# Editing a minibinder against a YwqK family antitoxin

The target was a toxin-antitoxin system YwqK family antitoxin from Bacteroidota.

Target sequence: MQSVNRIIFFVLVLSFFQNGKAQDKVKTFYDSGNLKTEGIIKNGKRSSDWSYYFEDGNLRAIEKYRSGFIVQKKEYFESGELKVSVYMLNASNALQAYYYDREGRLIKSGLLNNDQQEIGEWLYYSDTGELIKTLKFKDGQIID

Starting binder: MDIEKLKEKMKEIGKKYLNEEEYEITLDNVDIIESSIEDPGMTPEKAIEILYPDNPKNRAMRKELLEAVEELEKE

Co-folded model of the target and the binder:
């Protein structure tokens, strides 16, 4: 029985004080020893930039946090092109998401809740930028 | 567009409309505005419209921010 096919994580946590507040650096690694994730924990919550890498070392994603809340996310194809962009909306409990293909064409967009589940109306586009489909979501579940 | 001037305007206008806690959130938008403009099809105007959606809370602040973008684009 092959019970586990897992990437062994080696977490390095470095603590230092900044403005009298505790701050920890976090790193995780692939089984190869290559860097997989790095970021900062401040006052027990994700803070600042969190970077994620493909095993070859290319950037897979960057997330920017404030006090455990995501402010911005960008995800990339392994070939380097922007795949997903997510923005926190001021004075709102929602995030705006845009998905792109490798040629930079917008393929879909919509809102996410703070757990990054789809909410509201999502728009899907053709290769030529025409709206071709609309779906409605409630907390990640299609409802219309 | 002069991104540093845009960032300064975002701070100035944020101080006008936001309390201290809300203002910290606007500083996040200042930190990400440059990278937001770099996305495919983005402009400074579109980035502000995304980061400050048109709701009752944002309406006056968003209007001033968009006016600031318009003025900076003339330079």
């Amino acid at each position: 029985m092959q019970s586990v096919n897992r990437i062994i994580f080696f977490v390095l946590v470095l603590s230092f004080f900044q403005n009298g507040k505790a701050q920890d650096k976090v790193k995780t690694f692939y089984d190869s020893g290559n860097l997989k994730t790095e970021g900062i924990i401040k006052n027990g919550k994700r803070s600042s930039d969190w970077s994620y890498y493909f095993e070859d070392g290319n950037l897979r994603a960057i997330e920017k946090y404030r006090s455990g809340f995501i402010v911005q996310k960008k995800e990339y194809f392994e070939s380097g092109e922007l795949k997903v962009s997510v923005y926190m909306l001021n004075a709102s409990n929602a995030l705006q998401a845009y998905y792109y293909d490798r040629e930079g064409r917008l393929i879909k967009s919509g809102l996410l809740n703070n757990d990054q589940q789809e909410i509201g109306e999502w728009l899907y586009y053709s290769d030529t930028g025409e709206l071709i489909k609309t779906l409605k979501f409630k907390d990640g579940q299609i409802i219309d | 567009m002069d991104i540093e001037k845009l960032k300064e305007k975002m701070k100035e206008i944020g101080k006008k409309y936001l309390n201290e806690e809300e203002y910290e959130i606007t500083l996040d938008n200042v930190d990400i505005i440059e990278s937001s403009i770099e996305d495919p099809g983005m402009t400074p105007e579109k980035a502000i419209e995304i980061l400050y959606p048109d709701n009752p809370k944002n309406r006056a602040m968003r209007k001033e921010l968009l006016e600031a973008v318009e003025e900076l684009e003339k330079e």

All structures and outcomes described here were predicted by a model, and none was measured in an experiment.

## Mutant 1

Changing the binder's D to N at position 39 and Y to N at position 52 was predicted to destabilize the complex severely. Both residues sat in loops. D39 had formed a salt bridge with target K74, hydrogen-bonded to target S85 and Y87 and touched target L82, while Y52 had rested against target N90. The mutant could not be placed reliably. Losing the charge opposite K74 was a plausible cause, although the edits were not separated. The starting sequence remained the working design.

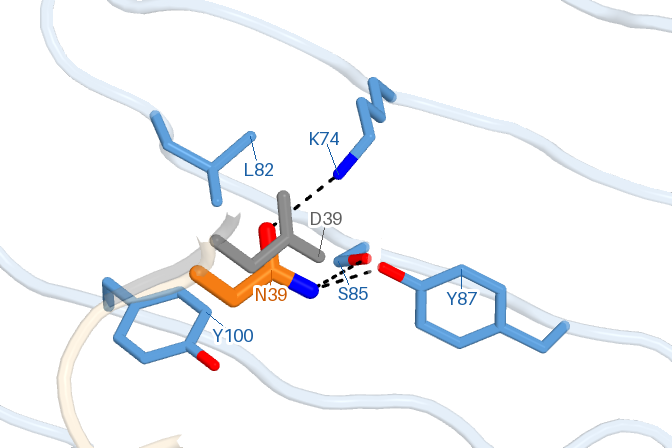
D to N at position 39, with the old side chain in gray, the new one in orange and target K74, L82, S85, Y87 and Y100 in blue. Here and below, any dashes link polar atoms that lie close in one sampled model; some don't hold up in repeat predictions, and the text doesn't count them.

## Mutant 2

S to I at position 36, in the binder's second helix, was predicted to stabilize the complex. Both side chains lay against target Y87, but isoleucine probably offered the aromatic ring a better nonpolar surface than the small, polar serine. Elsewhere, binder M42 gained contact with target Y98, while binder L51 left Y87 and binder N58 lost a hydrogen bond to target N90. The edit entered the working design.

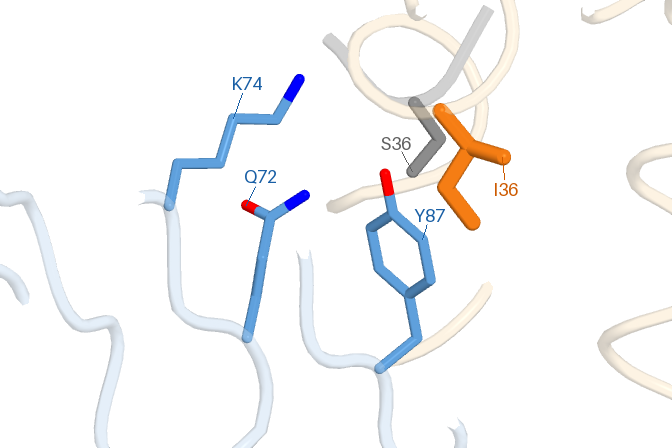
S to I at position 36, with target Q72, K74 and Y87.

## Mutant 3

A large destabilization was predicted for I to F at position 50. From the third helix, the isoleucine had leaned on target Q96 and Y98, and with phenylalanine no dependable binding arrangement emerged. Since both residues are hydrophobic, the likely problem was shape, with the larger, rigid ring fitting poorly where the branched chain had sat. I50 was kept.

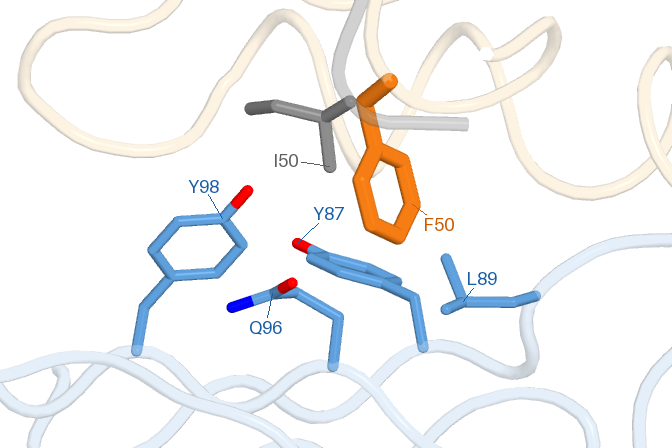
I to F at position 50, with target Y87, L89, Q96 and Y98.

## Mutant 4

I to W at position 32 left the predicted stability about the same. The isoleucine, on the second helix, had contacted target K64, V71 and Q72; tryptophan kept K64 and Q72 and exchanged V71 for K74. Binder S35 also switched a hydrogen bond from target Q72 to K74, binder D28 lost target V71, and binder N58 regained its bond to target N90. These gains and losses apparently balanced, and the edit was not adopted.

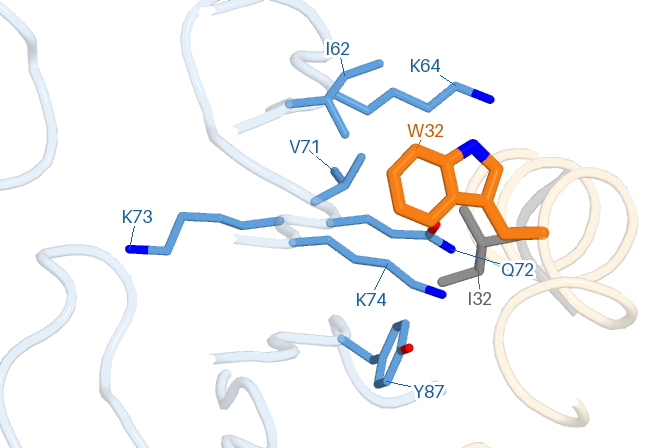
I to W at position 32, among target residues including K64, V71, Q72 and K74.

## Mutant 5

With L to F at position 51, the complex was predicted to be neither stabilized nor destabilized. This third-helix leucine had made a backbone-to-backbone hydrogen bond with target N90. Phenylalanine only grazed target Y87, M88 and N90, although neighboring binder I50 gained contact with Y87. The ring seemed to find little to bury itself against, and the working design retained leucine.

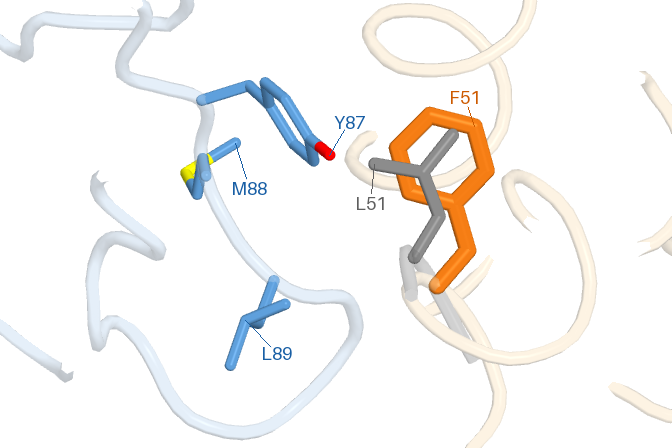
L to F at position 51, with target Y87, M88 and L89.

## Mutant 6

Together, I to L at position 25 and N to G at position 29 were predicted to stabilize the complex greatly. Their own contacts did little to explain it. I25 had rested on target M88 and N90, which leucine only brushed, and glycine kept a faint contact with M88 where asparagine had skimmed both.

Along the same helix, however, binder D28 now reached target M88, and binder S35 gained a hydrogen bond to target K74. Removing the side chain at position 29 may have let the second helix settle closer to the target, though neither edit was tested alone. Both were carried forward.

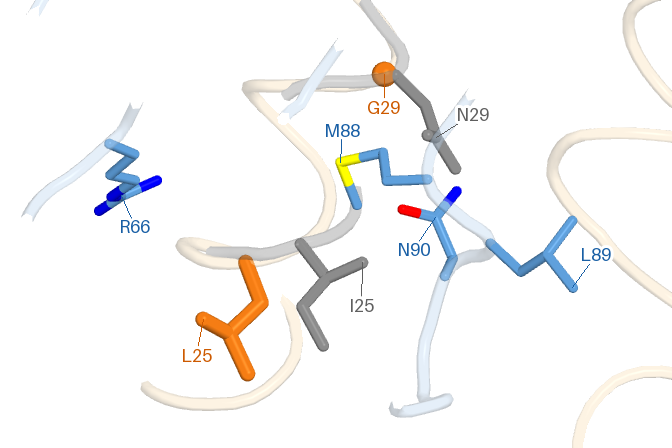
I to L at position 25 and N to G at position 29, with target R66, M88, L89 and N90.

## Mutant 7

I to V at position 37 made no appreciable difference to predicted stability. Although this position belonged to the second helix, neither residue kept up a contact with the target, so the shorter side chain presumably took nothing from the interface. The working design was unchanged.

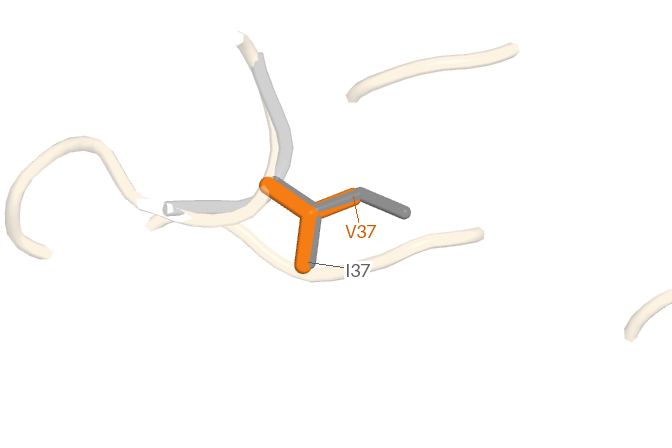
I to V at position 37, with no target residue near enough to be drawn.

## Mutant 8

The edit of I to M at position 33 was predicted to be essentially neutral. Neither the branched isoleucine nor the more flexible methionine engaged the target consistently, even though adjacent binder I32 did. Successive residues on a helix point about 100 degrees apart, so neighbors can have very different roles. I33 stayed.

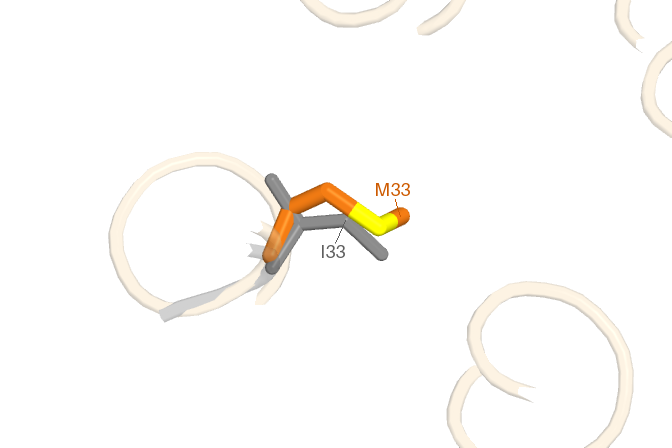
I to M at position 33, with no target residue within drawing range.

## Mutant 9

Combining G to S at position 29 with I to L at position 32 was predicted to destabilize the complex. Where glycine had lightly touched target M88, serine hydrogen-bonded to target N90, as did binder T26. Leucine kept target V71 and Q72 but lost K64. The new hydrogen bonds may have earned little, since polar groups must give up water to form them. Either the added bulk at 29 or the altered branching at 32 could have been responsible, and both edits were dropped.

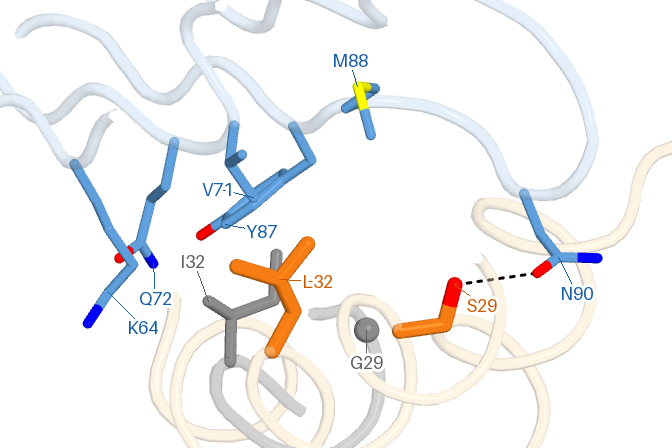
G to S at position 29 and I to L at position 32, with target K64, V71, Q72, Y87, M88 and N90.

## Mutant 10

L to D at position 25 and P to L at position 40 brought a steep fall in predicted stability. L25 had been in glancing contact with target M88 and N90, and P40, in the loop after the second helix, had nestled against target L82, Y100 and G104. The mutant's position on the target was too uncertain to assign new contacts. A charge beside M88 or the loss of proline's restraint on the loop could each have been costly. Neither edit was retained.

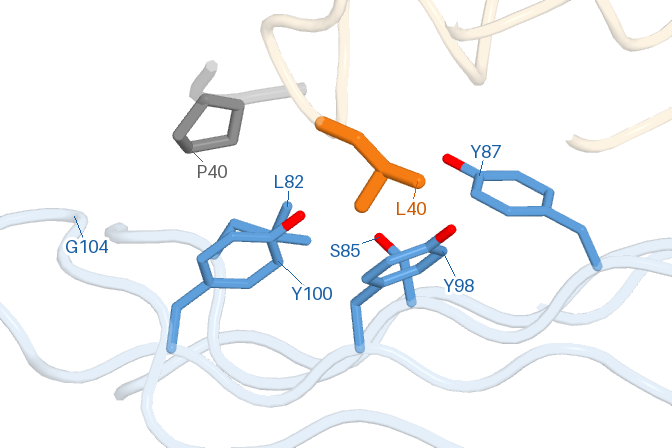
P to L at position 40, with the mutant laid onto the earlier design's pose beside target L82, S85, Y87, Y98, Y100 and G104.

## Mutant 11

The pair L to H at position 25 and D to I at position 28 was predicted to destabilize the complex strongly. Histidine engaged the target more than leucine had, contacting N90, A91 and S92 and hydrogen-bonding to the backbone of A91 and S92. Isoleucine preserved the aspartate's contacts with target V71 and M88 but lost target R66, salt bridge included. Binder I32 also traded target V71 for Y87. The lost charge pair was a likely cause, although histidine could also have drawn the helix out of place. The working design stood.

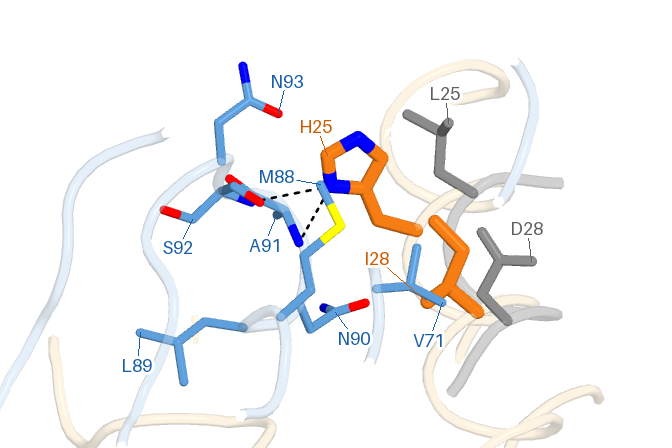
L to H at position 25 and D to I at position 28, with target V71 and the stretch from M88 to N93.

## Mutant 12

For L to M at position 51 with Y to M at position 52, the prediction was a much less stable complex. The contacts hardly accounted for so large an effect. M51 kept the backbone-to-backbone hydrogen bond with target N90 but lost a further backbone bond to that residue, and M52 lay against N90 as tyrosine had. Flexible methionines may have supported the end of the third helix less well. Both edits were discarded.

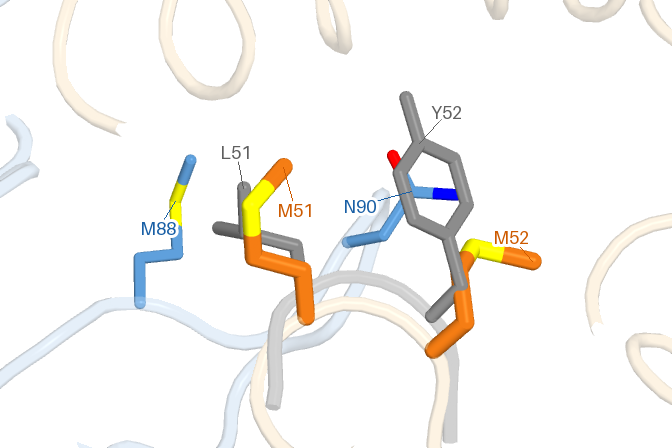
L to M at position 51 and Y to M at position 52, with target M88 and N90.

## Mutant 13

D to F at position 28, made alongside P to M at position 40, was predicted to destabilize the complex sharply. D28 had paired with target R66 and touched V71 and M88, while P40 had met target L82, Y100 and G104. No trustworthy placement was found for the mutant. Phenylalanine cannot form a salt bridge, and methionine cannot constrain a backbone as proline does, so either edit could have contributed. D28 and P40 remained.

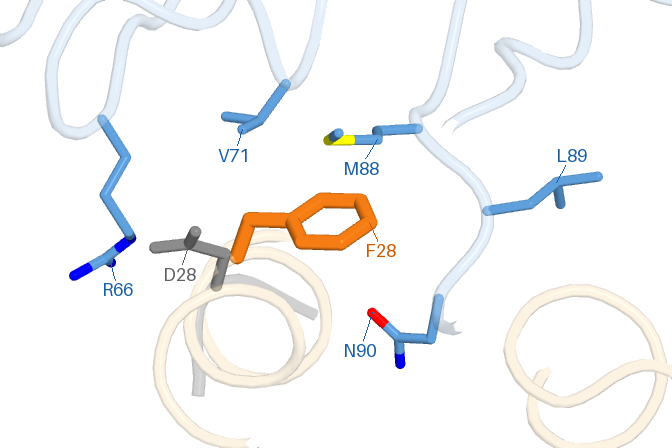
D to F at position 28, with target R66, V71, M88, L89 and N90.

## Mutant 14

On its own, I to V at position 32 caused a large predicted destabilization. Valine still reached target K64 and Q72 but no longer V71, and binder P40 lost contact with target G104. Tryptophan had also given up V71, without penalty, but had gained target K74 in return. This suggested that the position needed enough bulk to fill the space against the target's strands, and that valine fell short. Isoleucine was kept.

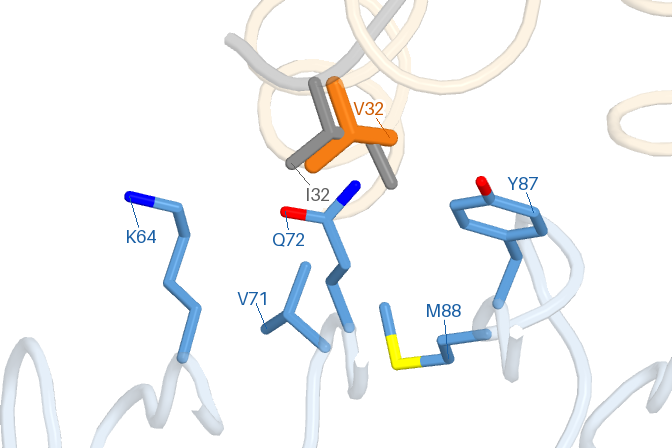
I to V at position 32, with target K64, V71, Q72, Y87 and M88.

## Mutant 15

L to I at position 25 and T to S at position 26 were predicted to stabilize the complex. The restored isoleucine skimmed target M88 and N90 just as leucine had, and serine touched N90 more lightly than threonine. No new contact explained the gain. The return to isoleucine did hint that glycine had mattered more than leucine in mutant 6, though the accompanying edit left that uncertain. Both edits joined the working design.

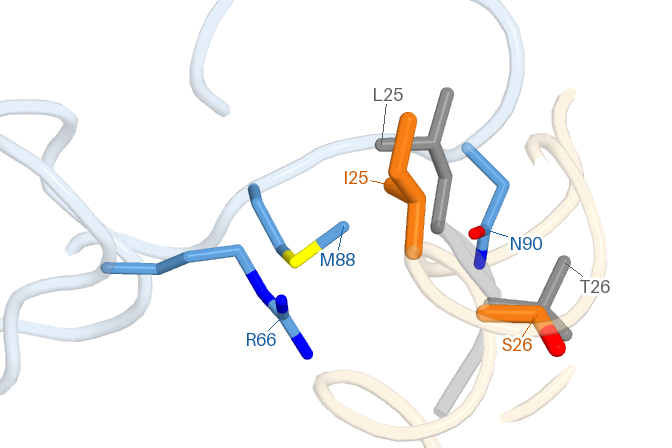
L to I at position 25 and T to S at position 26, with target R66, M88 and N90.

## Mutant 16

Predicted stability held about level after I to V at position 36. Valine sat against target Y87 as isoleucine had, suggesting that either branched, nonpolar side chain suited the ring. Binder L51 gained contact with Y87, and binder N55 and N58 formed hydrogen bonds to target A91 and N90, respectively. Against that, binder S35 lost a bond to target K74, and L51 lost one to N90. The working design kept I36.

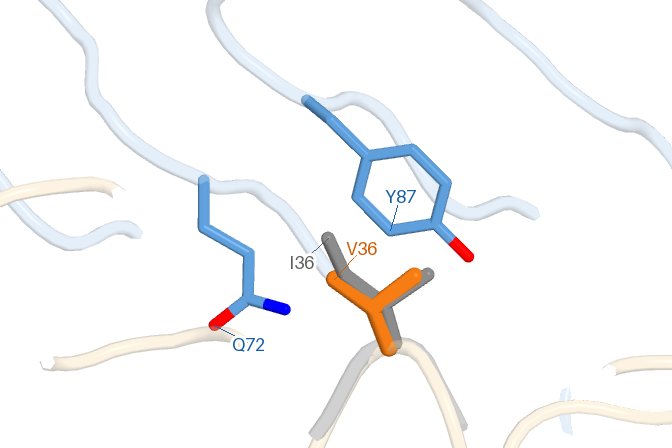
I to V at position 36, with target Q72 and Y87.

## Mutant 17

I to L at position 36 together with N to A at position 58 was predicted to destabilize the complex greatly. Leucine still met target Y87, which binder I32 now reached too. In the fourth helix, alanine lost the asparagine's light contacts with target N90 and A91. The losses spread further: binder S35 gave up a hydrogen bond to target K74, binder M42 left target Y98, and binder K57 left target A91. This suggested a shift in how the binder sat, which could not be assigned to either edit. Neither was adopted.

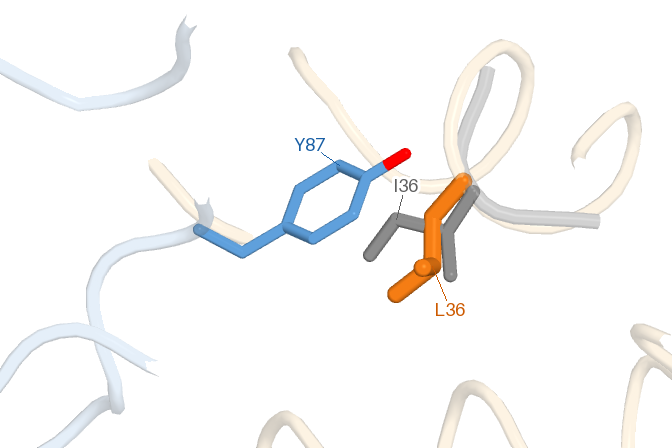
I to L at position 36, with target Y87.

## The final design and what the target favors

The best design was mutant 15, whose complex was predicted to be far more stable than the starting one, with a confidently modelled interface. It differed from the start by T to S at position 26, N to G at position 29 and S to I at position 36.

Final binder: MDIEKLKEKMKEIGKKYLNEEEYEISLDGVDIIESIIEDPGMTPEKAIEILYPDNPKNRAMRKELLEAVEELEKE

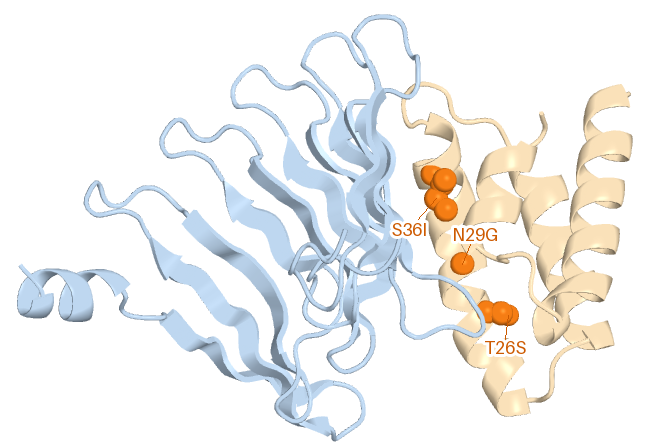
The whole final complex, with the target in pale blue, the binder in pale orange and the side chains that differ from the start as orange spheres.

The predictions favored a second helix lying against the target's strands, with nonpolar side chains of particular sizes. Binder position 32 suited isoleucine against target K64, V71 and Q72, and tolerated tryptophan but not valine. Position 36 suited isoleucine or valine against target Y87. Small residues at 26 and 29 accompanied gains, although only in paired edits.

On either side of that patch, the favored designs kept acidic residues opposite the target's positive charges: binder D28 against target R66, and binder D39 against target K74. Binder S35 added hydrogen bonds to target Q72 and K74. Binder P40, M42 and I50 covered the surface around target Q96, Y98 and Y100, while binder L51, Y52, P53 and K57 held the target loop from L89 to A91.

The predictions argued most directly against valine at 32 and phenylalanine at 50. With the caution due to paired edits, they also disfavored removing either aspartate, replacing P40 or Y52, and combining leucine at 36 with alanine at 58. Extra hydrogen bonds to the target loop did not ensure a gain, and the favored designs were those that preserved both the salt bridges and the close nonpolar fit.